# An antibody Fv against a Streptococcus merionis PTS IIA domain protein

Target, from a PRD domain/PTS system IIA domain-containing protein: MRFRSSSQKNFPIYYPMLNQHFNSKEDLLVETSKKLEDEGFVTNKFSESLLERERLGSTEFPLGVAIPHGKPSFVNKTFVAVITLITKIKWYESFVDTIFLVGIAKKDMEWTREIVSNIYRFINDKEELKKLKNKKSNKEVVKILYGKN

Starting Fv: VH: EVQLQESGPSLVKPSQTLSLTCSVTGDSMDFNLNSWIRKFPGNKLEYMGYILLYEETYYHPSLKSRISITRDTSKNQYYLQLNSVTTEDTATYYCASLLRMVWGAGTTVTVSS VL: DIVLTQSPATLSVTPGDSVSLSCRASQSVKDYLHWYQQKSHESPRLLIKYASTPASGIPSRFSGSGSGTDFTLSINSVETEDFGMYFCQQDDGSPYTFGGGTKLEIK

The two are predicted to dock like this:
Amino acid sequence: MRFRSSSQKNFPIYYPMLNQHFNSKEDLLVETSKKLEDEGFVTNKFSESLLERERLGSTEFPLGVAIPHGKPSFVNKTFVAVITLITKIKWYESFVDTIFLVGIAKKDMEWTREIVSNIYRFINDKEELKKLKNKKSNKEVVKILYGKN
Amino acid sequence: EVQLQESGPSLVKPSQTLSLTCSVTGDSMDFNLNSWIRKFPGNKLEYMGYILLYEETYYHPSLKSRISITRDTSKNQYYLQLNSVTTEDTATYYCASLLRMVWGAGTTVTVSS
Amino acid sequence: DIVLTQSPATLSVTPGDSVSLSCRASQSVKDYLHWYQQKSHESPRLLIKYASTPASGIPSRFSGSGSGTDFTLSINSVETEDFGMYFCQQDDGSPYTFGGGTKLEIK
């Protein structure tokens, strides 16, 4: 069963957060982690694991994208939070307006390549990323992330 | 902009271990499909394996008993070890970030006594 | 393993000719098929990604077509800088595999 052919329905769980505003990278990571914790996706230790990863080096990518990620031991349900920002924020050396915040639960580690590959479909291609960013609703964003137009 | 560069010996004796380093600049290494590929004389390419996020590895079945791919995130480097080499392992070895579709320059390794 | 068969093995042409290179997969790879150029002493250069999308900075004379099992790289009006090796690569199934290559050489 392969995600790249869209054969696994509703996995991972995509969590869209459109048109958000945050003052900093750290605020984004902490506040988003709290929201995910409240909805049962992560434990209360997940936010610090995101910050620990950021201290090792950049998670920024071209086209104004960042892909922060935390430790599997603090993830209850595998997810990708897709956050678009009204105003870009400084991430490492550049400014970003699109964040793919990734949490992969230990039980789902065999799917890591497929999850990562689907995100790359959007960050390797300016036009594919633009299609994602132009969606107006959570439902539309989720459809394009699952490869459904 | 992501860049990859291979380093290591150009000559290895049969039965020894081939050890190569890939240095990565420009991208976060751990959210990438950090791969090793080799090109044999005669231009045949072989995908050897990868290391990915959370130390997930894949090795080509024909190499599985002799290959190890590891990384050091703090140095932004990943490594190939190929044990018990023979003259049939003579090739140009590439590191590549295949999801990024970027390759290193390659390093030619000759296995000869 | 998914076998990629490239033909012809060698293609001898004069600059200005238009050519097509074939890559055939042993099973469907959908559009997860990529084309690379490799000149002597250089790393592979991505030409076409996902069957038909040109990579950034690639001259418009290069185009790709096909899906499933049959793929074509077309070069409209070959230039002297285009001579070298051309490989297809699939990343739909594990392991990722490469075609045997087509050598484009001057006639």
């Amino acid at each position: 069963m392969r995600f790249r052919s869209s054969s696994q329905k509703n996995f991972p769980i995509y969590y869209p957060m459109l048109n958000q505003h945050f003052n900093s990278k750290e605020d984004l990571l902490v506040e988003t982690s709290k929201k995910l914790e409240d909805e049962g996706f992560v434990t209360n230790k997940f936010s610090e694991s995101l910050l620990e990863r950021e201290r090792l080096g950049s998670t920024e990518f071209p086209l104004g994208v960042a892909i922060p990620h935390g430790k599997p031991s603090f993830v209850n349900k595998t997810f990708v939070a897709v956050i678009t920002l009204i105003t870009k924020i400084k991430w490492y050396e550049s400014f970003v307006d699109t964040i793919f915040l990734v949490g992969i639960a230990k039980k789902d580690m065999e799917w890591t390549r497929e999850i990562v590959s689907n995100i790359y479909r959007f960050i390797n291609d300016k036009e594919e990323l633009k299609k994602l960013k132009n969606k107006k609703s959570n439902k539309e964003v989720v459809k394009i992330l699952y490869g459904k137009n | 902009e992501v860049q990859l560069q291979e380093s290591g010996p150009s000559l290895v004796k049969p039965s020894q271990t081939l050890s190569l380093t890939c240095s990565v600049t420009g991208d976060s290494m751990d959210f990438n499909l950090n791969s090793w590929i080799r090109k044999f004389p005669g231009n045949k390419l072989e995908y050897m394996g990868y290391i990915l996020l959370y130390e997930e590895t894949y090795y080509h079945p024909s190499l599985k008993s002799r290959i190890s791919i590891t990384r050091d995130t703090s140095k932004n480097q990943y490594y190939l070890q190929l044990n018990s080499v023979t003259t049939e392992d003579t090739a140009t070895y590439y590191c590549a970030s295949l999801l990024r579709m970027v390759w290193g320059a390659g390093t030619t390794v000759t296995v000869s006594s | 393993d998914i076998v990629l068969t490239q033909s012809p093995a060698t293609l001898s042409v004069t600059p200005g000719d238009s050519v097509s290179l074939s890559c055939r997969a042993s099973q469907s790879v959908k559009d997860y098929l990529h084309w690379y150029q490799q000149k002597s002493h250089e790393s592979p250069r991505l030409l076409i990604k996902y069957a038909s999308t040109p990579a950034s900075g690639i001259p418009s004379r290069f185009s790709g077509s096909g899906s499933g099992t049959d793929f074509t790289l077309s070069i409209n009006s070959v230039e002297t800088e285009d001579f070298g090796m051309y490989f297809c690569q699939q990343d739909d199934g594990s392991p990722y595999t490469f075609g045997g290559g087509t050598k484009l050489e001057i006639k």

The site combined a helical stretch of the target, M109 to N124, with R53 and the loop residues around F61 and H69. In the starting design, heavy F31 sat among target F61, I67, V102, V116, I119 and Y120, while heavy D30 formed a salt bridge with R53. CDR-H2 lay near M109 and T112, and CDR-H3 reached Y120 and N124.

Binder residues are labelled heavy or light, and unlabelled residues belong to the target. Numbering is sequential along each chain and follows no antibody scheme. All structures were modelled, so every effect on binding is a prediction, not a measurement. Each mutant was built from and compared with the working design, the best so far.

## CDR-H2, CDR-H3 and the light chain

The mutant with heavy Y50F, Y54F and L99V showed far poorer predicted binding. Heavy Y50 had rested against R113, heavy Y54 had hydrogen-bonded to the G70 backbone, and heavy L99 had lain against S117 and Y120. Phenylalanine lacks tyrosine's hydroxyl and valine is shorter than leucine, so either kind of loss might have mattered. The mutant could not be placed reliably, which left the cause open.

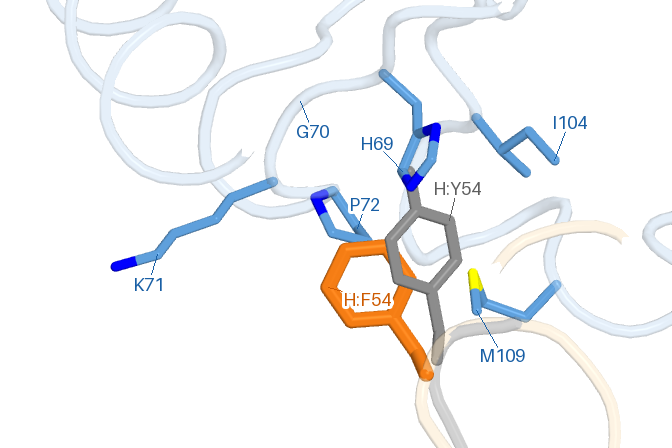
Heavy Y54F, laid onto the earlier pose near target G70, P72 and M109, with the old side chain gray, the new one orange and target residues blue. Here and below, any dashes link polar atoms that lie close in one sampled model; the discussion ignores those that don't recur across predictions.

With light K30R and S94F, the binder was predicted to outperform the working design, and both replacements were carried forward. Light R30 lost the lysine's contact with S5 and still faced the like charge of R2, while light F94 found no lasting partner. The gains lay elsewhere: light D91 formed a salt bridge with R113, heavy N32 met Y120, and heavy R100 hydrogen-bonded to the I123 backbone. Some other contacts lapsed, and the effect was presumably indirect.

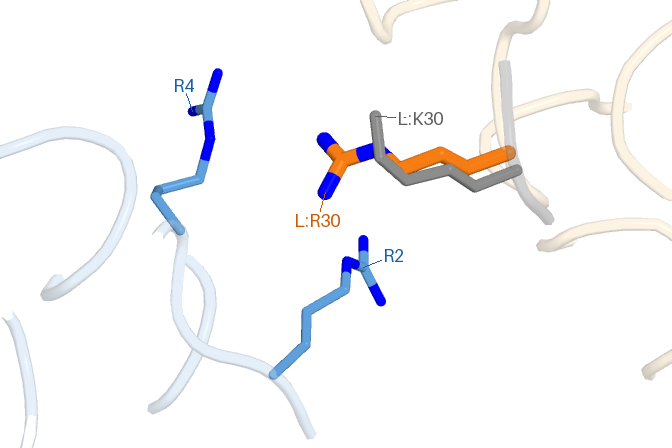
Light K30R near target R2 and R4, with the old binder laid onto the new pose.

## CDR-H1 and its neighbours

The effect of heavy D30V with light Y50K was unfavorable for predicted binding. Heavy D30 had paired with R53 and hydrogen-bonded to H69, whereas valine only leaned on T59, and the pose moved. Light position 50 had no stable contact in either form, making the lost carboxylate the likelier cause.

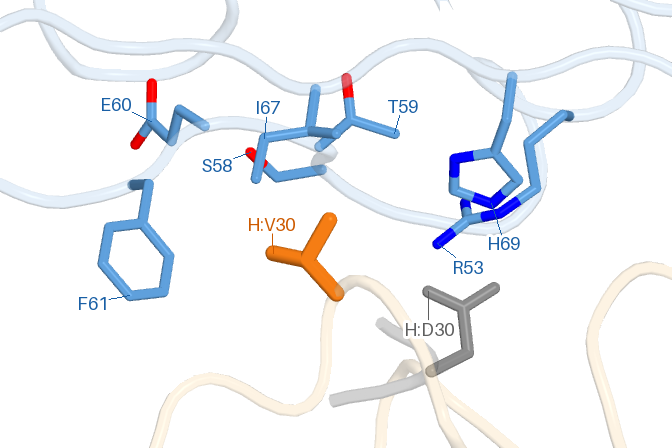
Heavy D30V near target R53, T59 and H69.

Heavy D30W, N32V and L99N together greatly weakened predicted binding. They removed the charge facing R53, the amide hydrogen-bonded to Y120 and the leucine covering V116, S117 and Y120. No dependable model of the complex emerged, so the damage could not be apportioned.

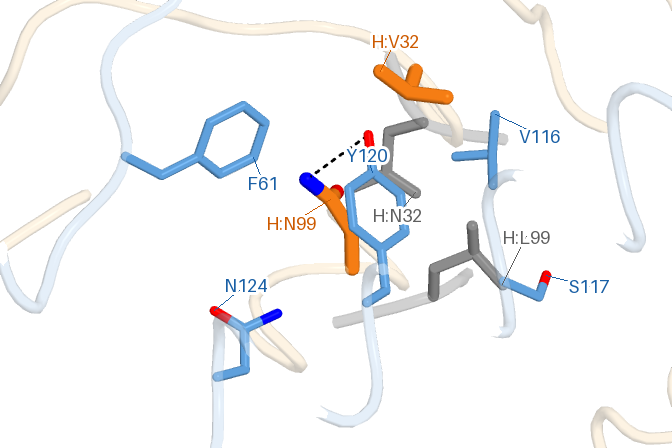
Heavy L99N and N32V near target V116, S117, Y120 and N124.

Set against the working design, heavy D27S with S28N fell short in predicted binding. Heavy D27 had rested on F61, which the serine only grazed. Heavy N28 traded hydrogen bonds to R53 and the S58 backbone for bonds to the T59 and E60 backbone. Heavy F31 also lost I119, and heavy R100 its bond to I123, so the cost may have been spread across the interface.

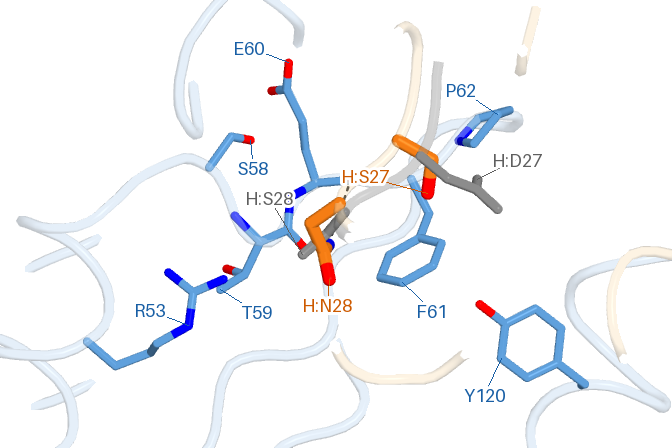
Heavy S28N and D27S near target R53, T59, E60 and F61.

The heavy L52R and L98F mutant showed poorer predicted binding. Heavy L52 had lain against T112 and R113, and the arginine gave this up for a hydrogen bond to the M109 backbone. Heavy F98 gained contact with R113, but heavy S28 lost its hydrogen bonds. A positive charge in place of a nonpolar contact beside R113 was plausibly a poor trade.

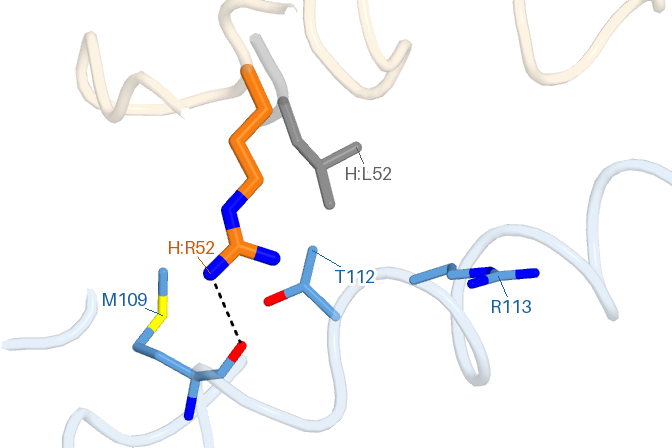
Heavy L52R near target M109, T112 and R113.

With heavy S28G alone, the binder was predicted to perform like the working design. Glycine gave up the serine's hydrogen bonds to R53 and S58 and only brushed E60 and F61. Those bonds appeared dispensable, although new contacts from light Y32 to M1 and R2 may have compensated.

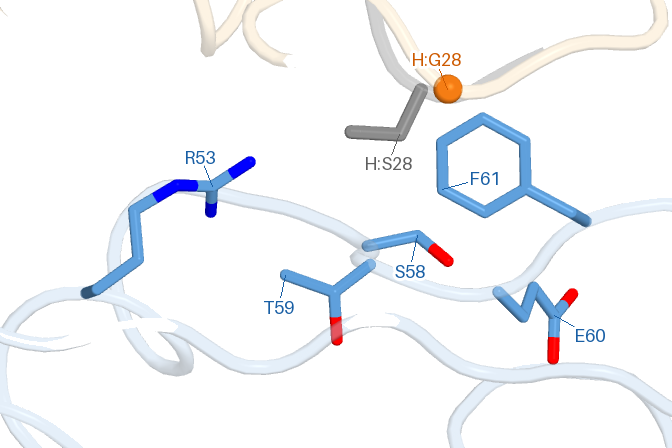
Heavy S28G near target R53, S58, E60 and F61.

Combining heavy D27I and D30S with light D31W was unfavorable for predicted binding. Heavy I27 kept the F61 contact, and light position 31 remained without a regular partner. Heavy S30 hydrogen-bonded to R53 but lost the salt bridge and the bond to H69, while heavy N32 let go of Y120. This again suggested, without isolating it, a need for the aspartate at heavy 30.

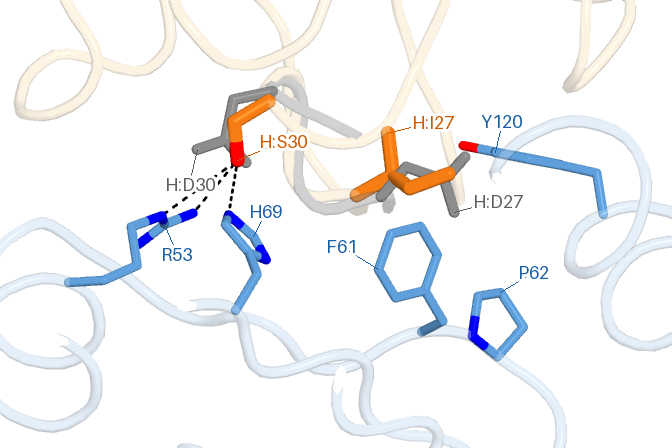
Heavy D30S and D27I near target R53, F61 and H69.

Heavy S28Y left predicted binding about where it was. The tyrosine lay against S58 and E60 in place of the serine's hydrogen bonds. Since both glycine and a large ring were tolerated, the position seemed to have room to spare.

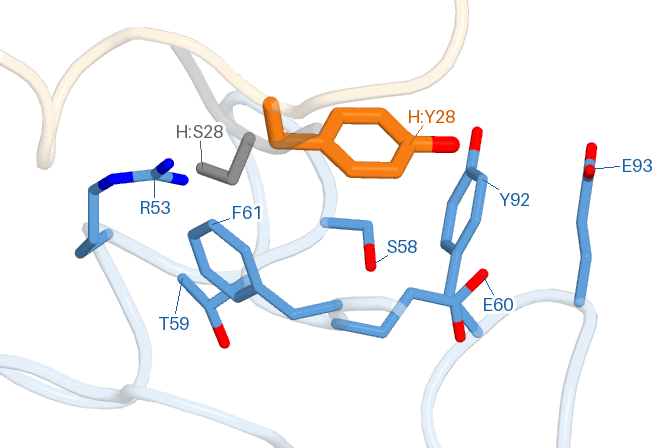
Heavy S28Y near target R53, S58 and E60.

## Along the helical stretch

Against the working design, heavy L33Y and E56Y with light D91Q fell far behind in predicted binding. Heavy L33 had touched R113, heavy E56 had touched M109, and light D91 had held R113 through a salt bridge and a backbone hydrogen bond. Lost charge pairing or crowding by the tyrosines could have been responsible, but the mutant's placement was too uncertain to tell.

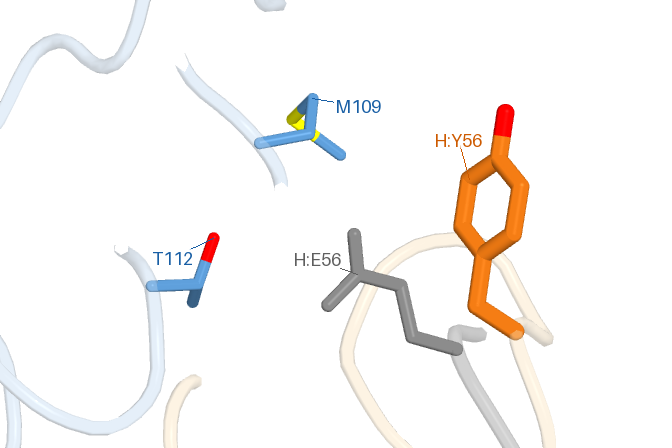
Heavy E56Y, laid onto the earlier pose near target M109 and T112.

The heavy F31P and L99I mutant showed poorer predicted binding. Heavy F31 had reached I67, V102, V116 and I119, whereas proline touched only Y120. Heavy I99 kept the leucine's nonpolar contacts and added R113, but lost the backbone hydrogen bond to N124, and the binder shifted. Vacating the hydrophobic pocket was probably the larger cost.

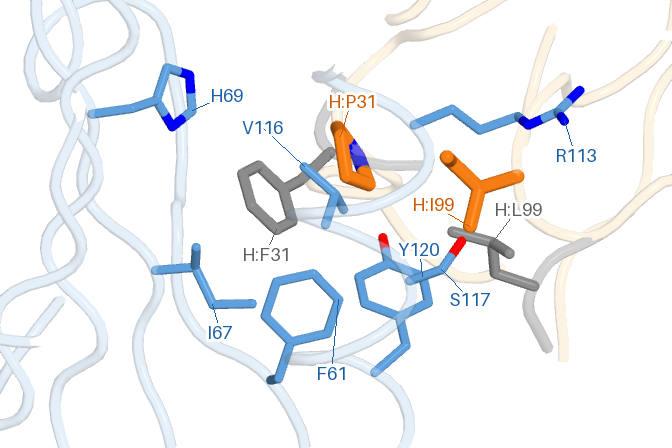
Heavy F31P and L99I near target I67, V116, S117 and Y120.

With heavy E56Q alone, the binder was predicted to outperform the working design by a wide margin, and the replacement was kept. Glutamine preserved the M109 contact and added a hydrogen bond to T112, although heavy F31 lost its backbone bond to Y120. An amide has glutamate's reach, can donate hydrogen bonds and carries no charge, which likely suited a spot beside a methionine and a threonine.

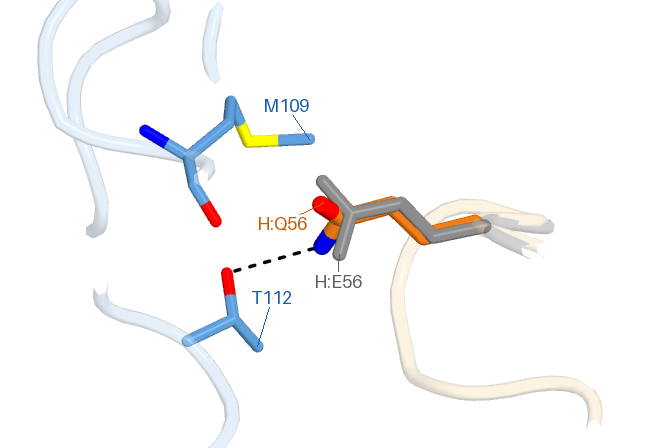
Heavy E56Q near target M109 and T112.

## Around the rim of the site

The effect of heavy S28P and M101F with light P54L was favorable for predicted binding, and all three were carried forward. Heavy P28 lay along S58, T59, E60 and F61 without the serine's hydrogen bonds, while heavy F31 regained F61 and its backbone bond to Y120. Proline may have stiffened CDR-H1 in a useful shape. Heavy F101 and light L54 made no sustained target contact, but indirect contributions could not be excluded.

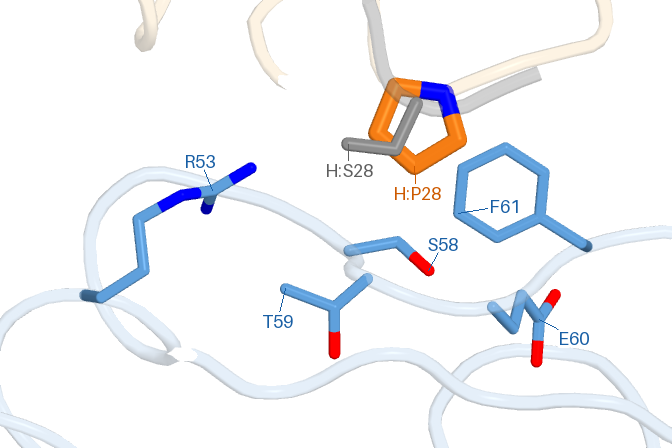
Heavy S28P near target S58, T59, E60 and F61.

Light Y32Q preserved predicted binding and was not adopted. The tyrosine had only skimmed F3 and R113, and the glutamine only skimmed R2, so little seemed to be at stake.

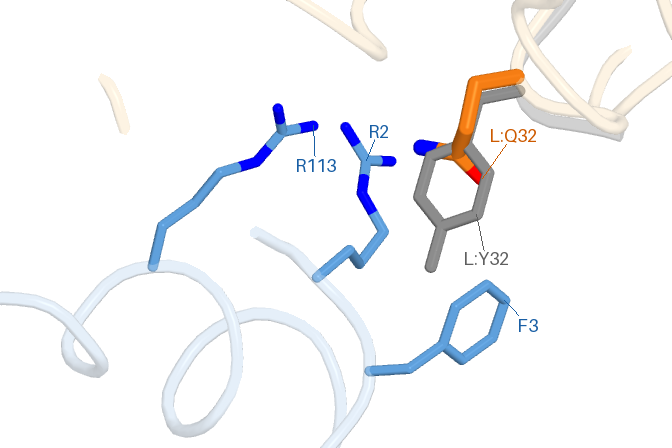
Light Y32Q near target R2, F3 and R113.

Heavy L53I roughly matched the working design in predicted binding, and the leucine stayed. Isoleucine kept H69 but lost T112, and heavy F31 slipped off F61. Either branched nonpolar side chain apparently sufficed.

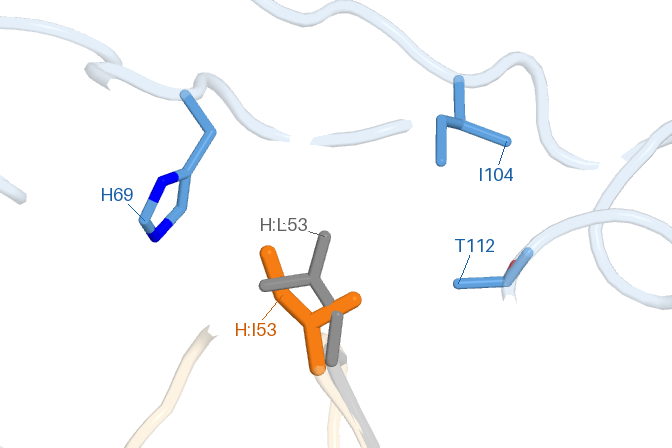
Heavy L53I near target H69, I104 and T112.

The mutant with heavy L52F and light D91L showed poorer predicted binding. Heavy F52 kept T112 and R113 and added V116, which heavy L99 lost. Light L91 gave up both the salt bridge and the backbone hydrogen bond to R113. That loss was the likelier cause, and a new salt bridge from light D31 to R121 did not make up the difference.

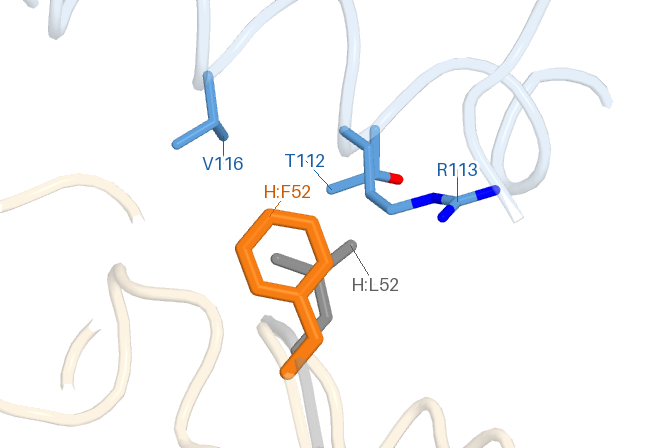
Heavy L52F near target T112, R113 and V116.

## The resulting Fv

The best design carried heavy S28P, E56Q and M101F with light K30R, P54L and S94F. It was predicted to bind far better than the start, with a confidently modelled interface.

Final Fv: VH: EVQLQESGPSLVKPSQTLSLTCSVTGDPMDFNLNSWIRKFPGNKLEYMGYILLYEQTYYHPSLKSRISITRDTSKNQYYLQLNSVTTEDTATYYCASLLRFVWGAGTTVTVSS VL: DIVLTQSPATLSVTPGDSVSLSCRASQSVRDYLHWYQQKSHESPRLLIKYASTLASGIPSRFSGSGSGTDFTLSINSVETEDFGMYFCQQDDGFPYTFGGGTKLEIK

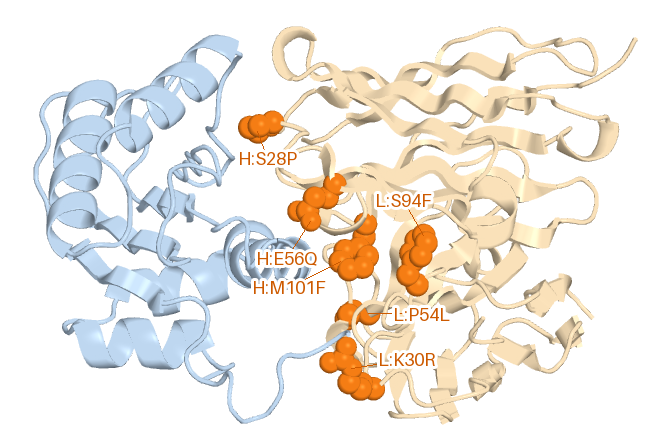
The final complex, with the target pale blue, the binder pale orange and side chains that differ from the start as orange spheres.

## What the target wants

The predictions favored an aromatic ring at heavy 31, filling the pocket of F61, I67, V102, V116, I119 and Y120. They also favored aspartates at heavy 30, facing R53 and H69, and at light 91, facing R113. The best design kept leucines at heavy 52 and 99 against the helical stretch, heavy Y54 at the G70 backbone, heavy N32 on Y120, and heavy R100 at I123 and N124. Heavy R100 was never varied, and the others were changed only in combinations, so their individual roles remained inferences.

The clearest single preference was for neutral glutamine over glutamate at heavy 56, beside M109 and T112. Heavy 28 tolerated small and large side chains, with proline in the best design, while heavy 53 accepted isoleucine and light 32 glutamine. The predictions argued against removing either salt-bridging aspartate, emptying the hydrophobic pocket or placing a positive charge at heavy 52.